# Substitutions in an antibody Fv against PqqD

The target is the bacterial pyrroloquinoline quinone biosynthesis protein PqqD.

Target sequence (residues cited without a prefix): MLNKKLKLSPSVLKRFEPSVGYCFYNARNKACINTDYTSGTIVAALDGTLSVKEVLDILLENNKDVSSETLKEKLVNIFETLLKEEFLDEID

Starting Fv (heavy chain H:, light chain L:, each numbered sequentially): VH: QVQLKESGPDLVQPSQTLSLTCTVSGFSVTSNSVHWVRQPPGKGLEWVGTLRVDGSPYYNSALKSRLSISRDTSKNQVFLKLSSLETEDTAMYYCTRLEVPFLFVAYFDYWGQGTSVTVSS VL: DIQMTQTTSSLSASLGDRVTFSCRASQDIDDDLNWYQQKPDGTVKLLIFYAHVLESGVPSRFSGSGSGTDYSLTIANLEQEDFATYFCQQDYNYPWTFGSGTKLEIK

This is the structural model for those sequences.
């Protein structure tokens, strides 16, 4: 996972909903997910330029009292789910 | 329907290796990580460790030197091996599913029934 | 490691009562606090996550509150199935740790 570069799928529409956070709709499979503001901001910004490791390093810099192993656990789980639901594409 | 079920021996001797199996249905062990948690008699719960969805392990430091967690993705099973058993390893052992809906939120939403393990000579 | 303290080991209450369980973390855990129910047969069920969010299928008589280091679980209008052990767990930092539990017994 950490070596992968991820991009929000071009089939995904995103909207910010003030009472919820982000809503993502995948036109390819008609799936919809809602995220909190922080998670949605990260996902919406994925454009294939950063590896998962680089995203983790940025998050660790902004969350210094959270251990790398804790944040890695949470990040890998979310990204694996979004890959399997086709909200994210892997860039080789 | 999500289910987890622990299986293995209920009585083992000190210095032996404990081998437990968590059999999972309703989700893939490559989609959600499975964690092991144990409870000694009359005591609280202790997080043991996990095999992450990408296959990398992470263990409680107190057990790390004796612990191995692995999986068989084709059978949708997770395995725990704990070597050099001591009587203090007597506990109820659970496998449980981690759910992470948001980046900073994680919880164990489904648990196995637990399997009781006694370490005694 | 983050210690989770449930100072009360047991509570006695009657059907229909309101009870509150307390949980204290050794540091601020930013609402990364989950509540579980353990029945006498050993089965474990998630009740509340993120300090206050009720898990799907859990009755509305359960609620969570608190912040920082101090958290509470409340059960209103106790029913027979609610007599169990309740424990908290933090997911803020590894190793994830649990409180020792508070057993709810029928009076």

All structures and binding effects here are computed, and none has been tested experimentally.

## 1. H:F102→Y and L:Y94→L

H:F102 in CDR-H3 rests on T35 and D36, while L:Y94 in CDR-L3 lies against E69, T70 and E73, hydrogen-bonding to the last two. What happens when both change?

Prediction: The pair is computed to be favorable and becomes the working design. H:Y102 keeps the same neighbors. L:L94 retains E69 and T70 but leaves E73, which L:W96 now touches, and H:S33 gains a hydrogen bond to N77. This mutant alone cannot apportion the credit.

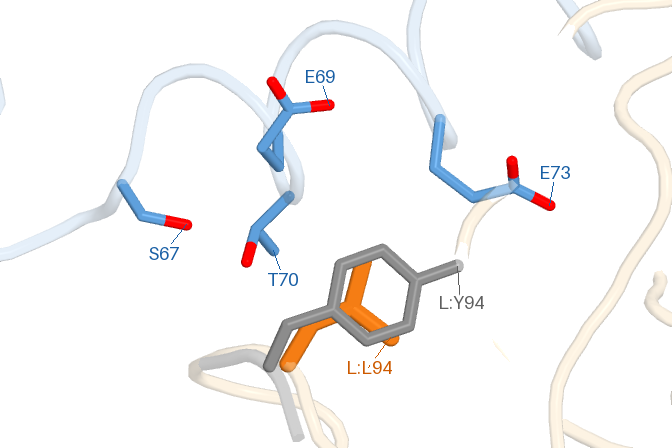
L:Y94→L beside S67, E69, T70 and E73, with the old side chain gray, the new one orange and target residues blue. Only one of the repeated predictions is pictured each time, with dashes for its possible hydrogen bonds; the text goes by what most predictions agree on, which may be fewer bonds.

## 2. H:N32→Y

H:N32 in CDR-H1 only grazes N77. What does an aromatic ring do here?

Prediction: The score is essentially unchanged, so asparagine stays. Tyrosine merely brushes N77 and T81, apparently adding little useful surface.

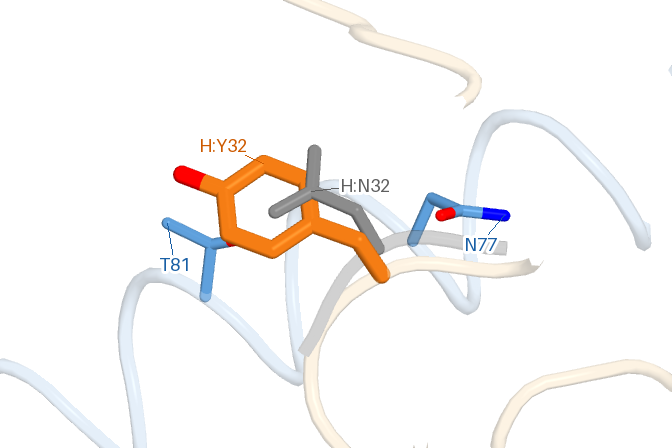
H:N32→Y near N77 and T81.

## 3. L:L94→Y

L:L94 sits against E69 and T70, its backbone hydrogen-bonded to T70. What if tyrosine alone is restored?

Prediction: The reversal is computed to be unfavorable, so leucine stays. Tyrosine regains its contact and hydrogen bond with E73, but L:N93 loses its bond to T70. The ring may disturb the loop's fit.

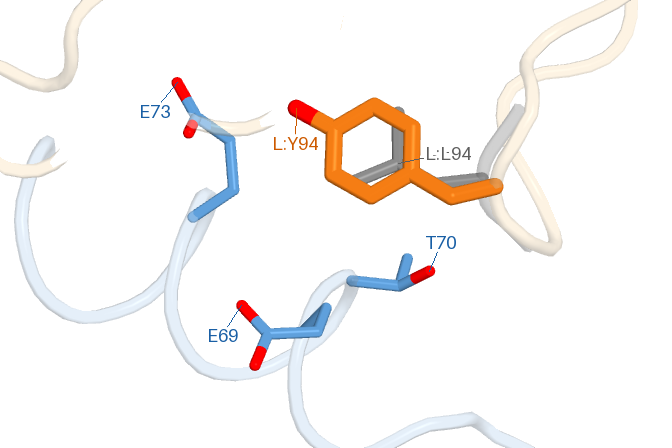
L:L94→Y with E69, T70 and E73.

## 4. L:L94→I

How does an isomer of leucine fare against E69 and T70?

Prediction: Isoleucine is inferior by the score and is dropped. It keeps the backbone bond to T70, but leans on E73 instead of E69 and T70. Branching nearer the backbone probably redirects it, so hydrophobicity alone seems insufficient.

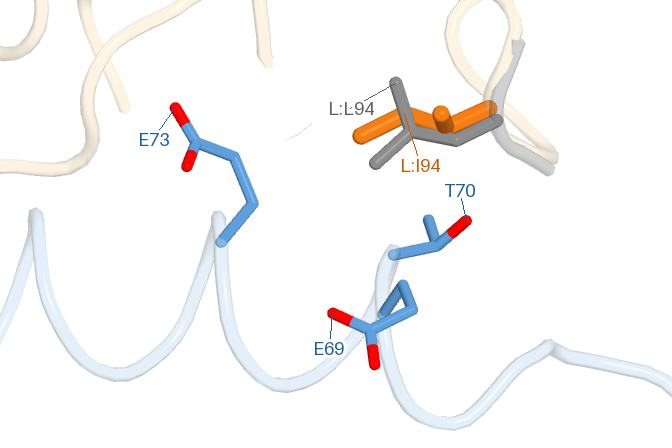
L:L94→I with E69, T70 and E73.

## 5. H:T30→N

H:T30 in CDR-H1 hydrogen-bonds to K84. Can asparagine stand in?

Prediction: The substitution is computed to be neutral and is not kept. Asparagine loses the bond and just reaches E80, suggesting that the link to K84 contributes little.

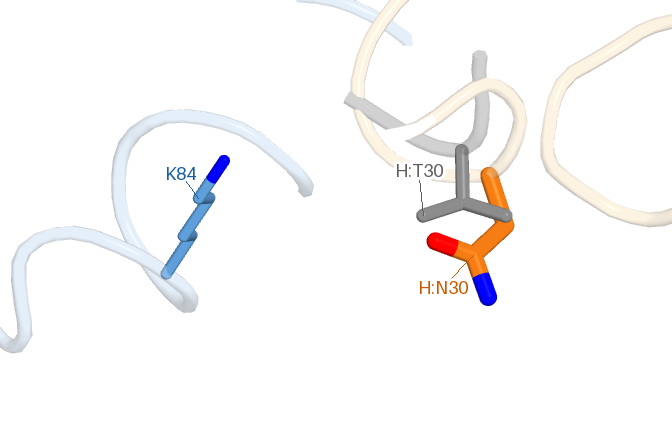
H:T30→N near K84.

## 6. H:T30→Q and H:R52→Q

H:T30 bonds to K84. H:R52 in CDR-H2 forms salt bridges with E69 and E73 and bonds to E69's backbone, but presses against the like-charged K72. What do glutamines do in their place?

Prediction: This mutant scores about level with the working design, which stands. H:Q30 only skims E80, while H:Q52 bonds to K72 and rests on E73. H:D54 and H:S56 also engage K72, but L:D32 loses its salt bridge to K74. Gains and losses may cancel.

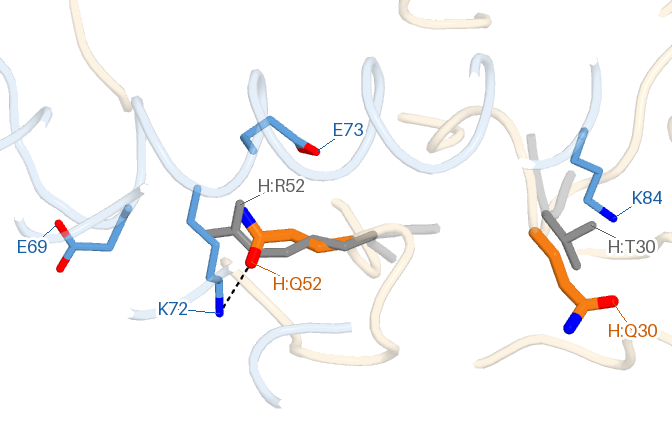
H:R52→Q and H:T30→Q with E69, K72, E73 and K84.

## 7. L:L94→H

What follows when histidine replaces the leucine lying on E69 and T70?

Prediction: The mutant is far inferior by the score and is discarded. The modeled complex is too uncertain to read contacts from, leaving the cause unclear.

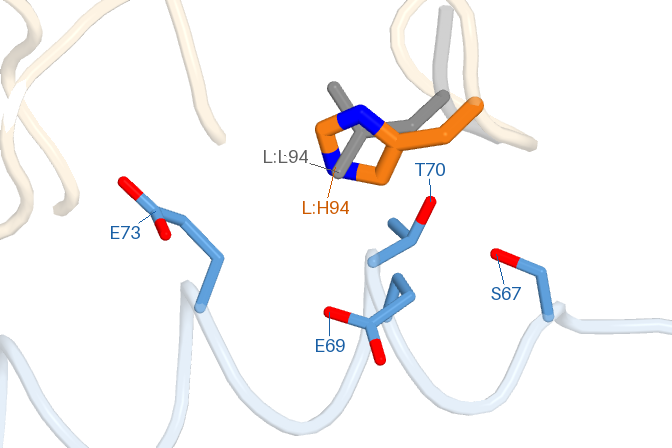
L:L94→H with S67, E69, T70 and E73.

## 8. H:S33→A

H:S33 in CDR-H1 hydrogen-bonds to E73 and N77. How much does its hydroxyl matter?

Prediction: The score hardly moves, and serine is retained. Alanine makes only faint contact with either residue. The lost bonds may be worth little more than the bonds to water they replace.

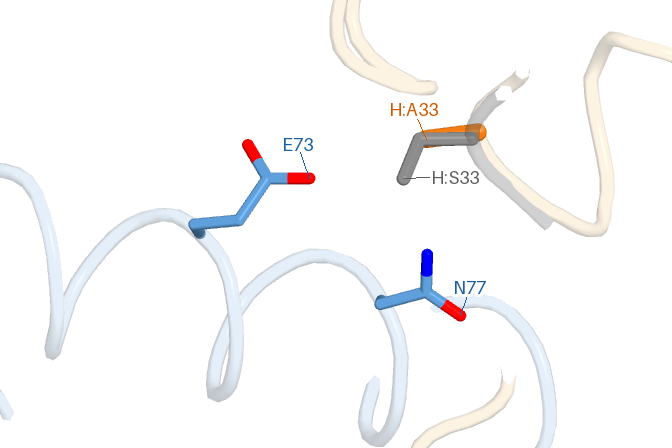
H:S33→A with E73 and N77.

## 9. H:F104→L

H:F104 in CDR-H3 covers N63 and L71, and its backbone bonds to K74. Is the ring needed?

Prediction: Leucine is computed to make little difference and is not adopted. The packing disappears but the bond to K74 survives, so the backbone may matter more here.

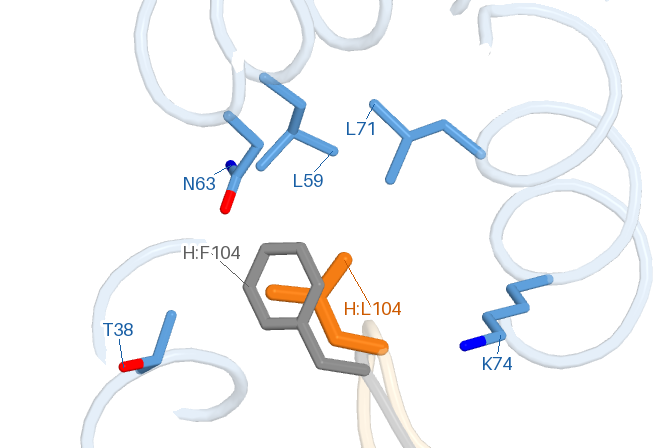
H:F104→L with T38, L59, N63, L71 and K74.

## 10. H:L103→I

H:L103 in CDR-H3 nestles among I42, L59, L75 and I78, its backbone bonded to S39. How does this hydrophobic pocket take isoleucine?

Prediction: Superior by the score, this mutant becomes the working design. Isoleucine keeps the backbone bond and trades L59 for packing against S39, while H:F104 gains T38. Its branching plausibly fits the S39 side of the pocket better.

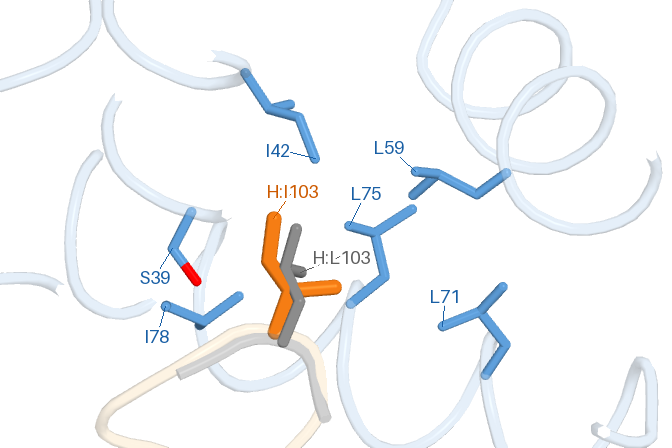
H:L103→I among S39, I42, L59, L71, L75 and I78.

## 11. H:Y102→F

H:Y102 lies on T35 and D36. What does removing its hydroxyl do?

Prediction: The change is computed to be neutral, and tyrosine remains. Phenylalanine touches the same residues, so either ring seems adequate. Together with mutant 3, this points to L:Y94→L as the source of mutant 1's gain.

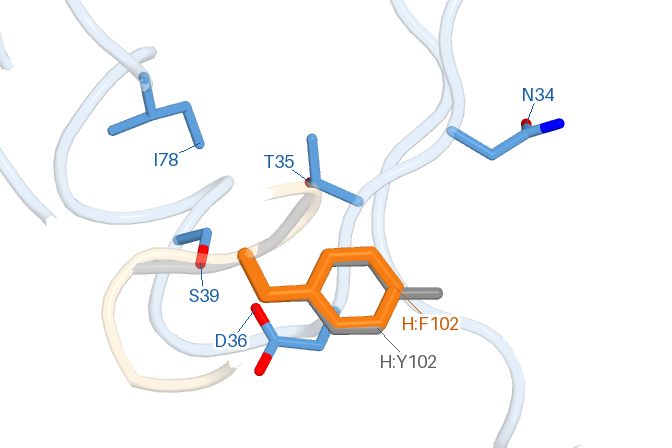
H:Y102→F with N34, T35, D36, S39 and I78.

## 12. H:R52→S

H:R52 bridges E69 and E73 while crowding K72. What happens with a short, uncharged side chain?

Prediction: Serine is computed to be favorable and joins the working design. It hydrogen-bonds to E73, and H:S56 gains a bond to K72, though H:F104 leaves T38. Relieving charge repulsion may outweigh the lost salt bridges. Glutamine also removed the charge, without net gain in mutant 6, so small size may matter too.

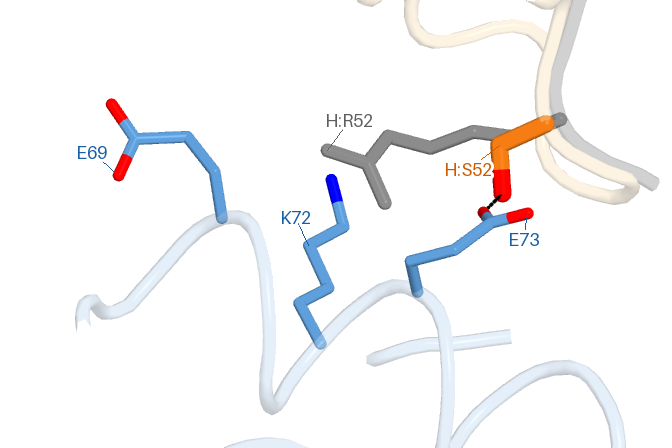
H:R52→S with E69, K72 and E73.

## 13. H:V53→I

H:V53 in CDR-H2 touches V76. What does an extra carbon change?

Prediction: The score stays much the same, so valine is kept. Isoleucine reaches E80 as well, but nonpolar contact with a glutamate probably offers little.

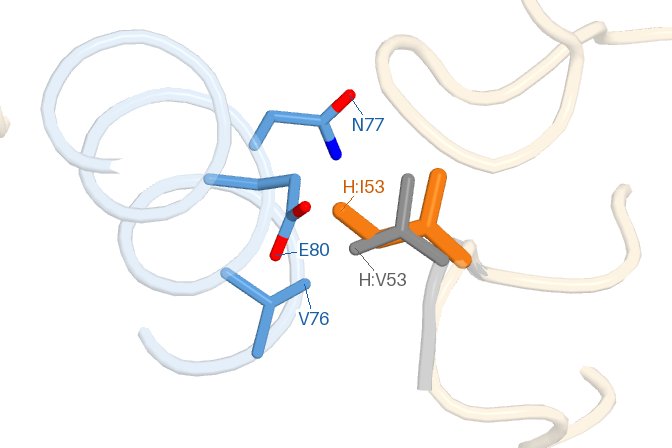
H:V53→I with V76, N77 and E80.

## 14. L:N93→S and L:L94→Y

L:N93 hydrogen-bonds to the backbones of D65 and S67 and to T70, while L:L94 rests on E69 and T70. How does CDR-L3 respond to replacing both?

Prediction: The combination is computed to be strongly unfavorable and is set aside. Serine loses those bonds, tyrosine extends to E73, and H:H35 loses its bond to E73. Tyrosine alone cost less in an earlier background, suggesting that asparagine helps anchor the loop.

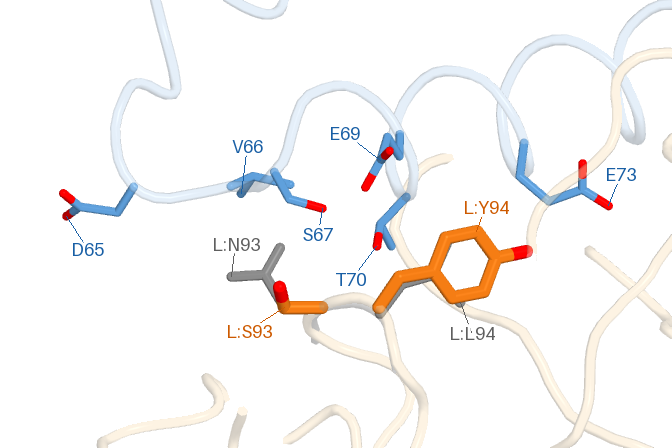
L:L94→Y and L:N93→S with D65, V66, S67, E69, T70 and E73.

## 15. H:I103→F and L:L94→Y

H:I103 contacts S39, I42, L75 and I78, and L:L94 contacts E69 and T70. What if both become aromatic?

Prediction: This mutant is far inferior by the score, leaving the working design unchanged. Phenylalanine additionally reaches V43, L59 and F79, and tyrosine again meets E73. The pocket may be overfilled, although tyrosine is already unfavorable alone and phenylalanine's share is not isolated.

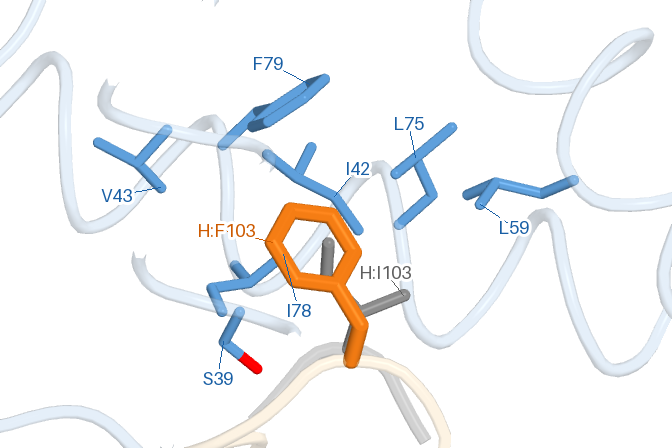
H:I103→F among S39, I42, V43, L59, L75, I78 and F79.

## 16. H:N32→Y and H:P57→E

H:N32 skims N77 and T81, and H:P57 in CDR-H2 has no lasting contact with the target. What comes of changing them together?

Prediction: The pair is superior by the score and is carried forward. Tyrosine still only skims the surface and glutamate makes no stable contact, though H:V53 now touches N77. These contacts do not readily explain the gain. Tyrosine alone was neutral in an earlier background, but glutamate is never tried alone, so the credit stays with the pair.

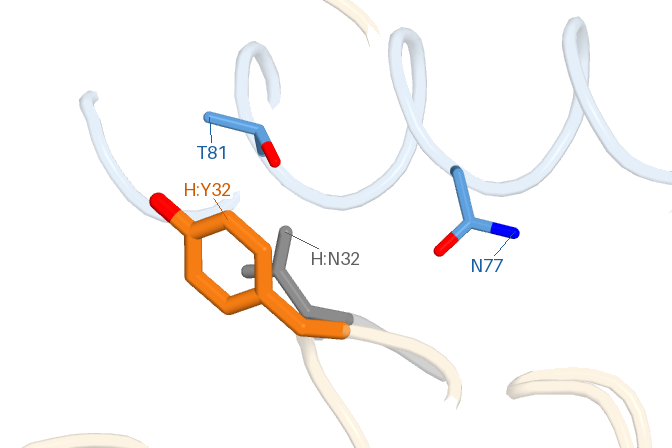
H:N32→Y near N77 and T81.

## What does PqqD want from a binder?

The best design is mutant 16, far superior to the start by the score and with a confidently modeled interface. It carries H:N32→Y, H:R52→S, H:P57→E, H:F102→Y, H:L103→I and L:Y94→L.

Final sequence: VH: QVQLKESGPDLVQPSQTLSLTCTVSGFSVTSYSVHWVRQPPGKGLEWVGTLSVDGSEYYNSALKSRLSISRDTSKNQVFLKLSSLETEDTAMYYCTRLEVPYIFVAYFDYWGQGTSVTVSS VL: DIQMTQTTSSLSASLGDRVTFSCRASQDIDDDLNWYQQKPDGTVKLLIFYAHVLESGVPSRFSGSGSGTDYSLTIANLEQEDFATYFCQQDYNLPWTFGSGTKLEIK

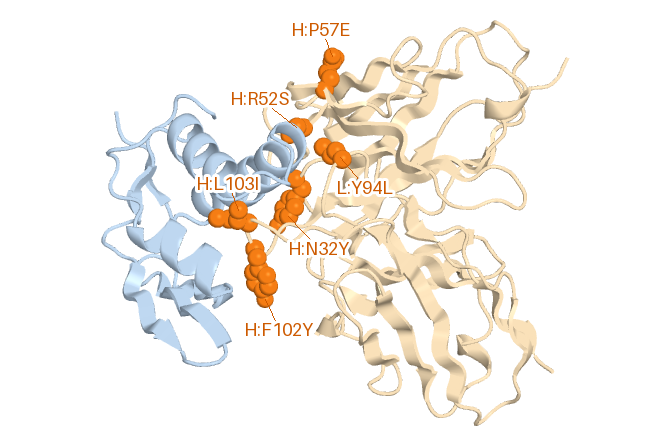
The final complex, with the target pale blue, the binder pale orange and side chains that differ from the start as orange spheres.

The predictions favor isoleucine at H:103 in the pocket of S39, I42, L75 and I78, leucine at L:94 against E69 and T70, and probably asparagine at L:93 to hold the D65–S67 loop. Near K72 and E73 they favor a small, uncharged serine at H:52, leaving K72 to H:D54 and H:S56. In the final model, L:D32 and L:D91 form salt bridges with K74 and H:H35 bonds to E73, though these positions were never varied.

Either ring serves at H:102, and H:30, H:33, H:53 and H:104 tolerate the substitutions tried. The predictions argue against tyrosine, isoleucine or histidine at L:94, arginine beside K72 and, less certainly, phenylalanine at H:103. On this surface, fit appears to matter more than added contacts.